Designing a small helical binder for a DUF386 protein

A leucine on a surface loop sits at the heart of the chosen site on the target, a DUF386 domain-containing protein from Bacteroidota. All the structures and binding outcomes that follow are computational estimates, and none has been measured.

Target sequence: MIIDRIENASLYYALGSGIAEALKYIKSNDLSKIEPGKYEIIKDKIQMIVNEYEQKCTDRVTMEAHRKNIDVQFWVSGSELMGYAPFQTQSVLEPYAEKKDCGLYAADGTFSKLEPGMFTIYFPTDLHTAVVDVDCNSKVRKIVFKVLID

Starting binder sequence: GGRDLINLLRSAGEKLDPDTIRRIRREVERILDRVDYDDADELRAAFEDLLGYFRAFREYLNDYRGDDDARRLFRFVIDAHVAVYDAREAAAAR

Co-folded model of the target and the binder:
């Protein structure tokens, strides 16, 4: 798992070309004006998801993992707490579904505050979840890049 | 039965009334008490029943702040779901 500021993005380009393309896209584009929705950045390799929502989730136990994609997440506005745990032998809450590329697991994790201008990278071995920040009033604009593992 | 309670949870407002909380808790307890922990098919069926409660409850809490009673009940549902999963894995290893 990686957590850093977008100004440091070039430190992570060597992790893979898809990760590098996602981080370069964040640096080269004004993400504050794009309509919420799903966008093909690179056909069959990189999808961008633009989300706007009020964070209300307080469940710190249910975490997700993916198998086909790496998540690159970027906060445009608002803040969240992001939970992380290394994926090991956690009990299954929702079996992995190939269509969703997602499974849910019961995990005891570490929580970090994500603020505008920060990004995370989650690999298949990274359980993660988003919950409400202690201030509880953040409207969040968050970008999620799904980077196919080939 | 169980589907009626899941539908109540899906249609609930900002708070769960105490009767709905008691009924869901009792139904989850009934599932745990009735399953034969040496029977893989019964464990699979119990897992699927609890999965229904887990899904509906997670949807409910994602749309609401929830109160402490609702959060405590959801944690009980998670713990029950984990217990059945762990029993299913232990049975498969035998």
């Amino acid at each position: 798992m990686i957590i850093d500021r977008i100004e440091n993005a070039s430190l992570y380009y060597a992790l893979g070309s898809g990760i590098a393309e996602a981080l370069k896209y964040i640096k080269s584009n004004d993400l504050s004006k794009i309509e919420p929705g799903k966008y093909e950045i690179i056909k069959d390799k990189i999808q961008m998801i633009v989300n706007e929502y009020e964070q209300k989730c307080t469940d710190r136990v249910t975490m997700e993992a993916h198998r086909k994609n790496i998540d690159v997440q970027f906060w445009v506005s608002g803040s969240e707490l992001m939970g992380y745990a290394p994926f090991q032998t956690q009990s299954v809450l929702e079996p992995y579904a190939e269509k969703k590329d997602c499974g849910l697991y019961a995990a005891d994790g570490t929580f970090s505050k994500l603020e505008p201008g920060m990004f995370t990278i989650y690999f298949p071995t990274d359980l993660h979840t988003a919950v409400v920040d202690v201030d509880c009033n953040s409207k969040v604009r968050k970008i999620v890049f799904k980077v196919l593992i080939d | 039965g169980g589907r009626d309670l899941i539908n109540l949870l899906r249609s609930a407002g900002e708070k769960l009334d105490p009767d709905t909380i008691r009924r869901i808790r009792r139904e989850v307890e009934r599932i745990l008490d009735r399953v034969d922990y040496d029977d893989a098919d019964e464990l699979r069926a119990a897992f699927e029943d609890l999965l229904g409660y887990f899904r509906a409850f997670r949807e409910y809490l994602n749309d609401y702040r929830g109160d402490d009673d609702a959060r405590r009940l959801f944690r009980f549902v998670i713990d029950a779901h984990v217990a059945v999963y762990d029993a299913r894995e232990a049975a498969a290893a035998r």

That leucine is L93, in the target's S91–P95 loop. The site also includes a loop around D59 and the strand residues T62 and L104. The binder faces it with helices 3 and 4, and its F54, I78 and H81 all rest against L93. Each round makes replacements in the working design, the best binder so far, and is judged against it.

1. Does Y85A/D86N make the binder less effective in the predictions? Yes, less effective. On binder helix 4, Y85 lies against the target's S91 and V92, whereas alanine only grazes V92. N86 keeps the hydrogen bond that D86 makes to S91. The missing ring is the likelier cause, though the two replacements are not separated. Neither is kept.

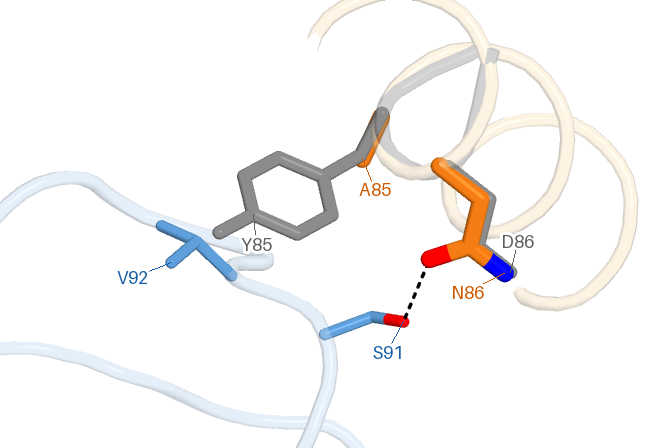
Y85A/D86N beside target S91 and V92, with old side chains in gray, new ones in orange and target residues in blue. Here and below, any dashes link polar atoms that lie close in one sampled model; the text follows the consensus of the predictions, so the two can differ.

2. What does L51F/R58H do to predicted recognition of the target? Recognition suffers badly. Both positions are on binder helix 3, where L51 meets the target's E94 and P95, and R58 lies along T62 and L104. The variant has no reliable bound model, so its contacts cannot be read. A bulkier ring at 51 or a shorter reach at 58 could be responsible, and the pair is dropped.

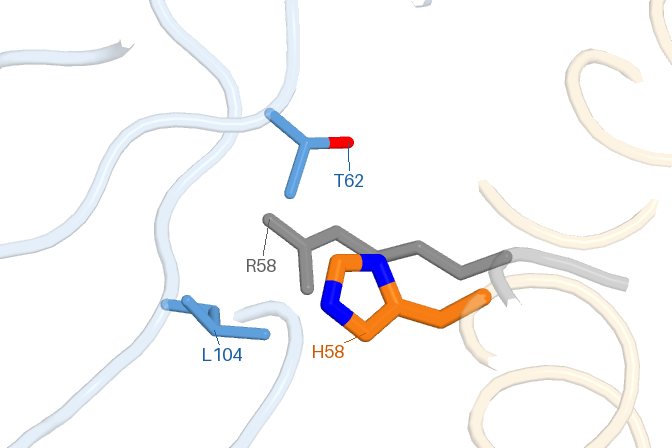
Close-up of R58H with target T62 and L104.

3. How would you describe the impact of R58I on computed binding? Strongly negative, most likely. Binder R58 leans on the target's T62 and L104, but with isoleucine no convincing complex emerges. A hydrophobic side chain is evidently not enough, even beside a leucine. Arginine's length, flexibility or charge probably matters, and R58 stays.

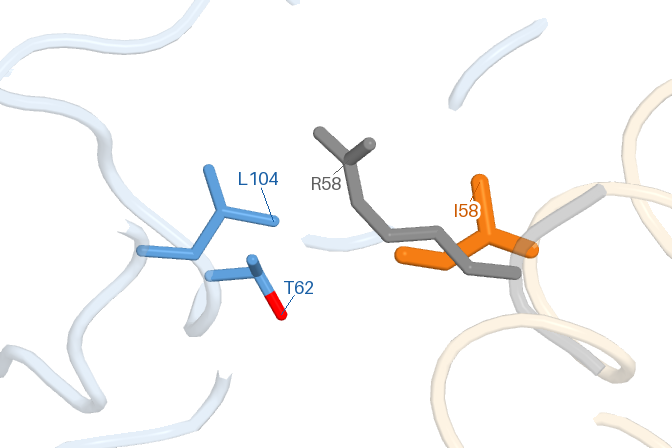
R58I near target T62 and L104, with the variant laid onto the earlier design's pose.

4. Is F47M/R71A predicted to be better, worse or a tie? Much worse. F47, on binder helix 3, rests on the target's P95, while R71, on helix 4, has no lasting contact. The variant cannot be placed with confidence. Aromatic rings stack well on proline, which makes F47M the natural suspect, but an indirect effect of R71A remains possible. Both are discarded.

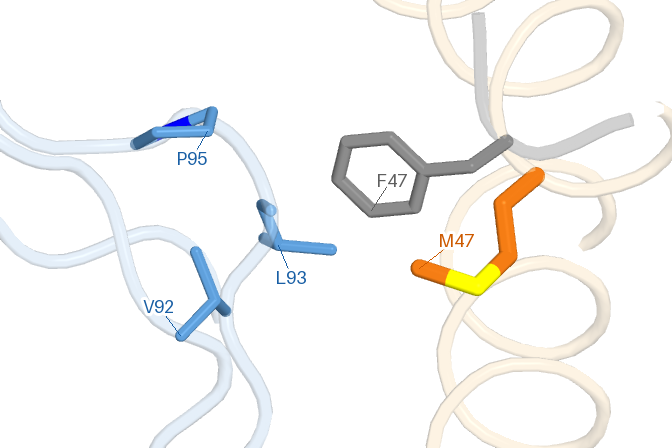
Close-up of F47M with target V92, L93 and P95.

5. Does H81M/D86S improve the modelled fit at the interface? No, predicted binding worsens sharply. On binder helix 4, H81 both touches the target's L93 and hydrogen-bonds to its backbone, and D86 bonds to S91. No dependable pose remains. Methionine cannot stand in for histidine's polar ring, and serine is shorter than aspartate, so either anchor may have failed. The working design is unchanged.

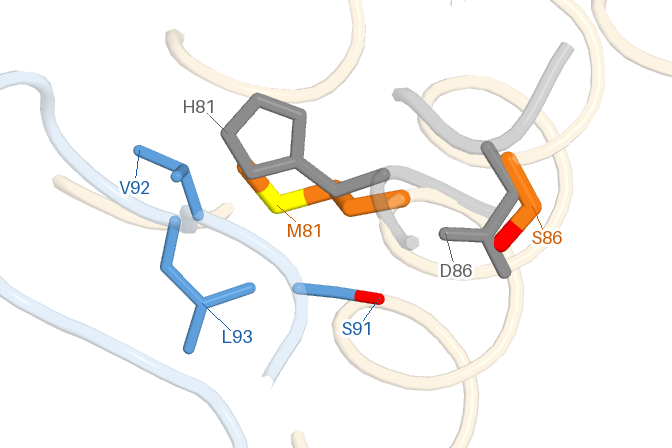
Close-up of H81M/D86S with target S91, V92 and L93.

6. Is I24V expected to make the binder less effective? No, about equally effective. Position 24 is on binder helix 2, and neither isoleucine nor valine there holds a contact with the target. Elsewhere, binder R65 gains a hydrogen bond to the backbone of target Q55, with no evident benefit. I24 is retained.

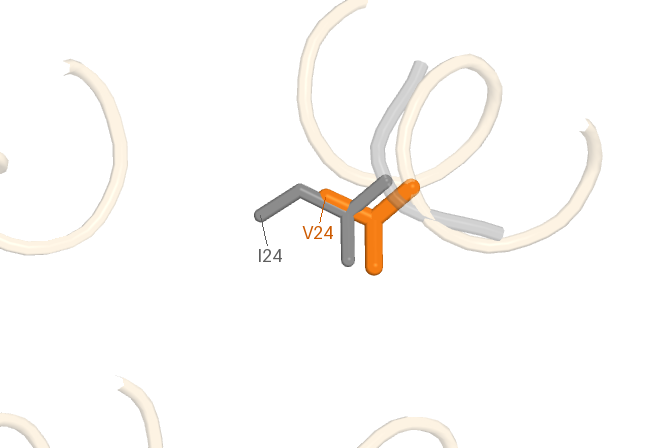
Close-up of I24V, with no target residue near enough to be drawn.

7. How does V82L/Y85F affect modelled recognition? Recognition suffers greatly. On binder helix 4, V82 touches the target's S91, and Y85 covers S91 and V92. These modest chemical changes leave no trustworthy complex. Leucine may crowd the loop, or tyrosine's hydroxyl may be missed, but the pair cannot tell us which. Neither is adopted.

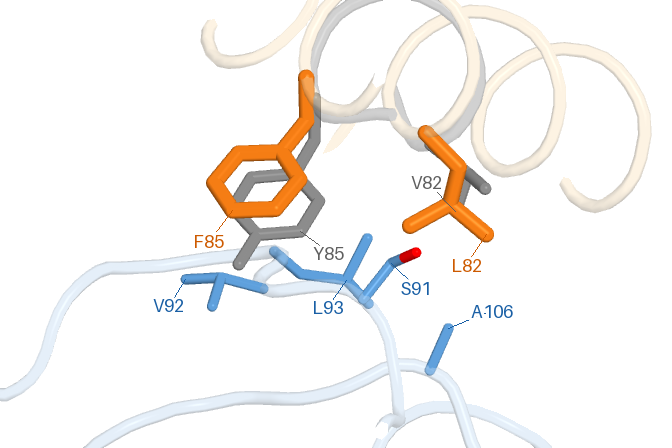
Close-up of V82L/Y85F with target S91, V92, L93 and A106.

8. What is the predicted impact of L61Q on binding? Positive, most likely. On binder helix 3, L61 just brushes the target's K56, whereas glutamine lightly touches C57, T58 and D59. Binder F47 also loses its contact with target P95. An amide plausibly suits this polar loop better than leucine does, though such faint contacts do not fully explain the gain. L61Q enters the working design.

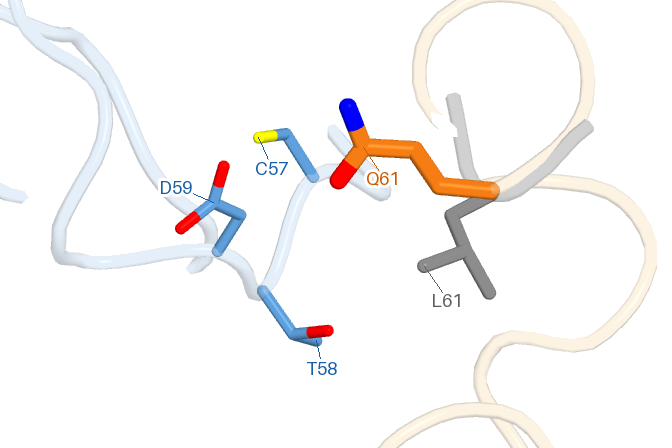
Close-up of L61Q with target C57, T58 and D59.

9. Better, worse or a tie: where do the predictions put Y85H? Roughly a tie. At binder position 85, histidine preserves tyrosine's packing on the target's S91 and V92 and adds a hydrogen bond to the V92 backbone. A smaller polar ring thus seems to serve, with the added bond perhaps offsetting its reduced surface. Y85 stays.

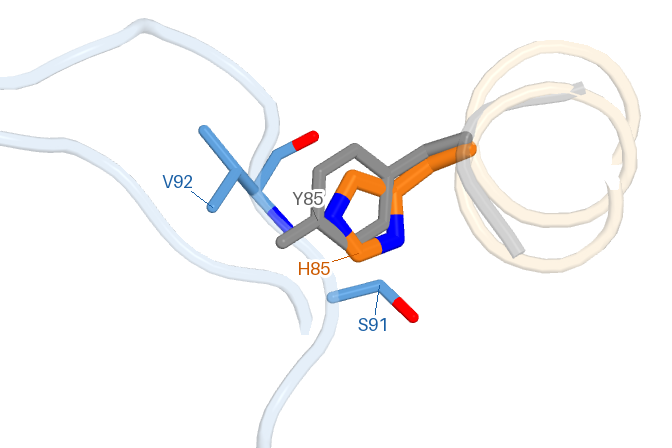
Close-up of Y85H with target S91 and V92.

10. Does R65E/Y85V improve complementarity in the model? No, predicted binding is far worse. In the working design, the binder's loop residue R65 bonds to the backbone of target Q55 and lies against K56, while Y85 covers S91 and V92. The variant yields no credible pose. Glutamate lacks arginine's hydrogen-bond donors and valine lacks a ring, so either could be at fault. Both are set aside.

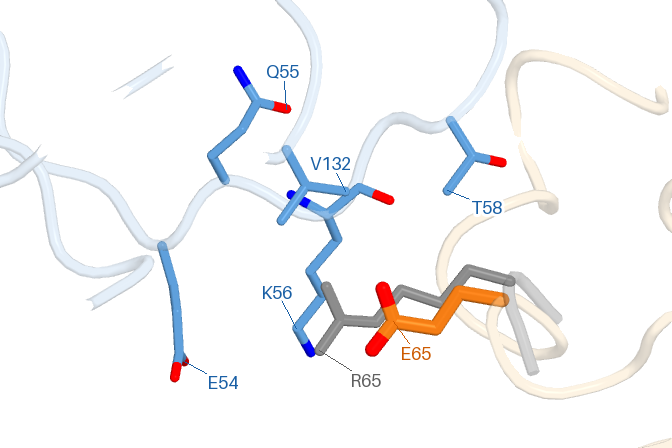
Close-up of R65E with target E54, Q55, K56, T58 and V132.

11. Does R55E render the binder less effective, as computed? Yes, far less effective. R55, on binder helix 3, forms a salt bridge with the target's E94, and with glutamate there the model finds no secure placement. Attraction presumably turns to repulsion between two acidic side chains. R55 is kept.

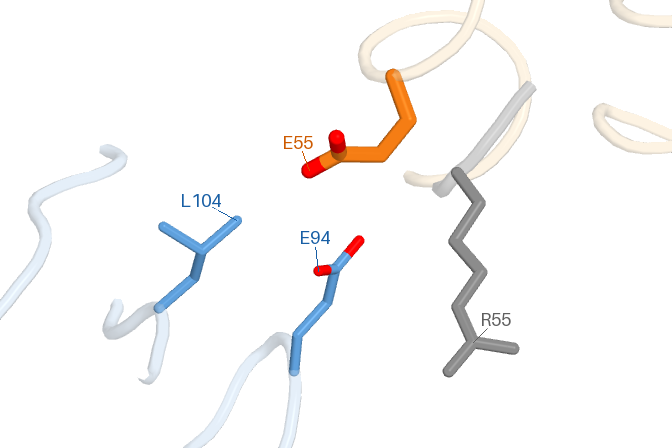
Close-up of R55E with target E94 and L104.

12. How is recognition expected to respond to R55E/R75S? It suffers severely. Binder R55 pairs with the target's E94, and R75, on helix 4, rests against V61. Again the bound arrangement is uncertain. Since R55E does comparable damage alone, this round shows only that R75S does not rescue it. Neither is carried forward.

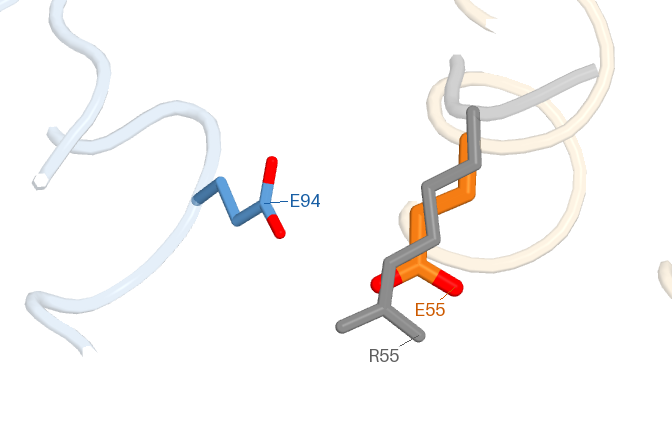
Close-up of R55E with target E94.

13. How would you describe the computed effect of R58K/I78V on binding? Negative, most likely. At binder position 58, lysine still lies on the target's L104, and it hydrogen-bonds to T62 where arginine packs against it. On helix 4, the smaller V78 still meets L93, as I78 does. With the partners preserved, the contacts offer no clear explanation, although smaller side chains may fit less snugly. The pair is dropped.

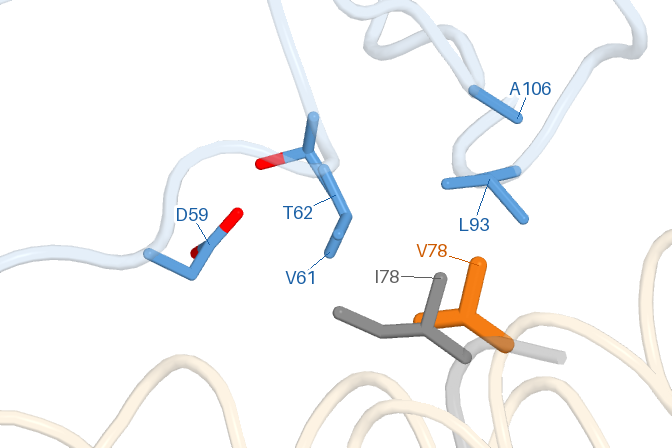
Close-up of I78V with target D59, V61, T62, L93 and A106.

14. Would the model call R55Y better, worse or a tie? Far worse. Tyrosine cannot reproduce the salt bridge from binder R55 to target E94, and no reliable pose is found. Because a neutral residue fares badly as well as an acidic one, the positive charge itself probably matters. R55 remains.

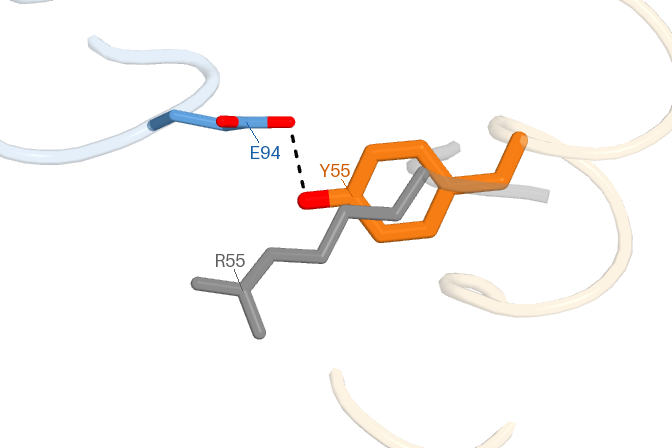
Close-up of R55Y with target E94.

15. Does G66H/F74Y improve the modelled match to the target? Yes, predicted binding improves. In a binder loop, G66 has no persistent contact, but histidine reaches the target's V134. On helix 4, Y74 keeps phenylalanine's packing on target D59 and adds a hydrogen bond to it. Binder F47 also returns to P95, and Q61 bonds to the D59 backbone. Either replacement could drive the gain, and both join the working design.

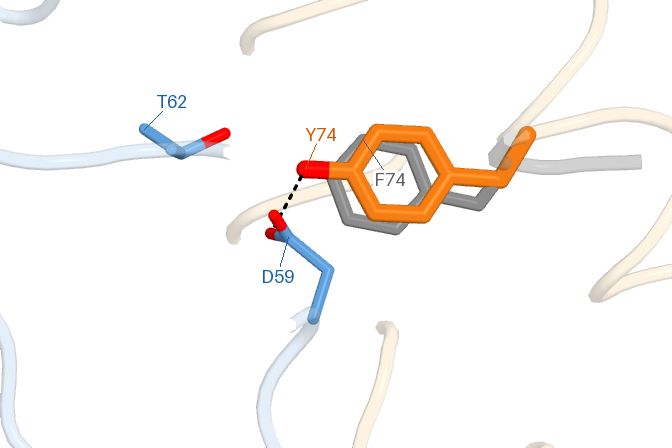
Close-up of F74Y with target D59 and T62.

16. Is the binder predicted to be less effective with F47H/D86S? Yes, much less effective. Binder H47 does not hold the contact that F47 makes with target P95, and S86 merely skims S91, to which D86 hydrogen-bonds. The binder's L51, F54 and Y85 also lose contact with the target's E94, T62 and S91, respectively. Weakening both ends of the S91–P95 loop's support may loosen the wider interface, though the blame cannot be divided. Neither is kept.

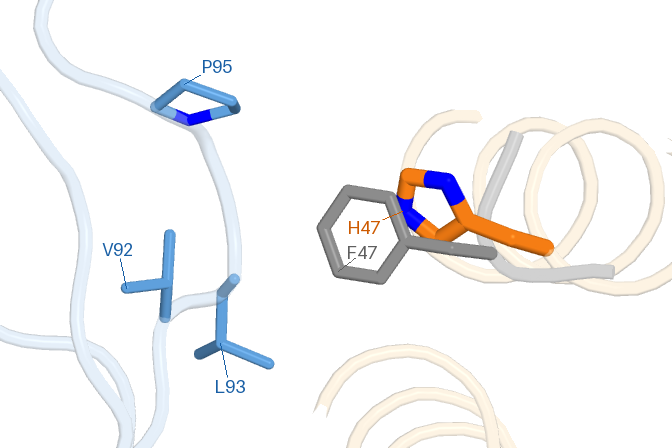
Close-up of F47H with target V92, L93 and P95.

17. What happens to predicted recognition with Q61H/Y74F? It suffers heavily. Binder Q61 rests on the target's T58 and bonds to the D59 backbone, whereas histidine only brushes C57, T58 and D59. Binder F74 still packs on D59 but lacks tyrosine's hydrogen bond. Losing these polar links together probably explains the decline, with neither isolated. Q61 and Y74 stay.

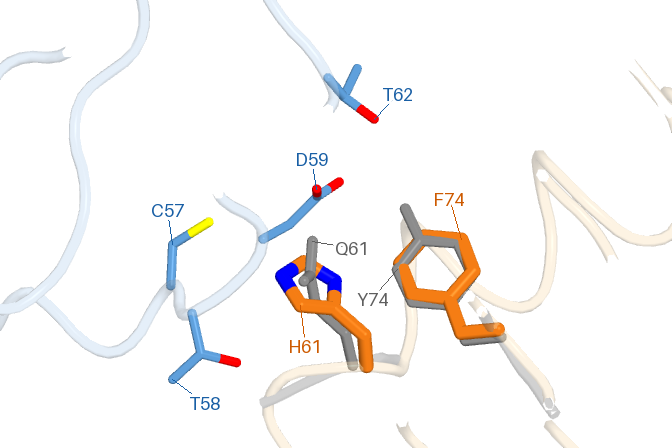
Close-up of Q61H/Y74F with target C57, T58, D59 and T62.

The best design overall comes from round 15 and carries L61Q/G66H/F74Y. It is predicted to bind far better than the starting design, with a confidently modelled interface.

Final binder sequence: GGRDLINLLRSAGEKLDPDTIRRIRREVERILDRVDYDDADELRAAFEDLLGYFRAFREYQNDYRHDDDARRLYRFVIDAHVAVYDAREAAAAR

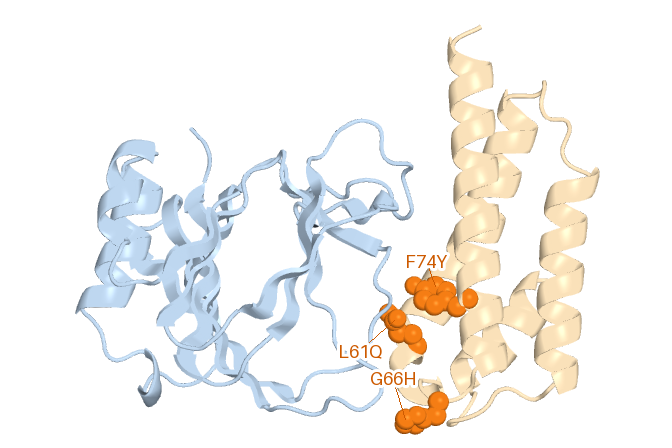
The whole final complex, with the target in pale blue, the binder in pale orange and side chains that differ from the start as orange spheres.

Along the target's S91–P95 loop, the predictions favor keeping the original binder residues. Arginine at 55 pairs with E94, while F47 and L51 cover P95. F54, I78 and H81 surround L93, with the histidine also bonding to its backbone. V82 and D86 meet S91, and position 85 accepts tyrosine or histidine against S91 and V92. F54 is never varied, and most of the others change only in pairs, so their individual needs are less certain.

Around the target's D59, the predictions favor polar partners: glutamine at binder position 61 for its backbone, and tyrosine at 74 for a further hydrogen bond. Arginine at 58 spans T62 and L104 and, in the final model, forms a salt bridge with D59. At the edge, binder N62 and R65 meet the target's K56–C57 stretch, and H66 reaches V134.

The clearest things to avoid in these predictions are glutamate or tyrosine at binder position 55 and isoleucine at 58. The paired replacements also caution against giving up the phenylalanine at 47, the ring at 85 or the hydrogen bonds to the target's S91, L93 and D59.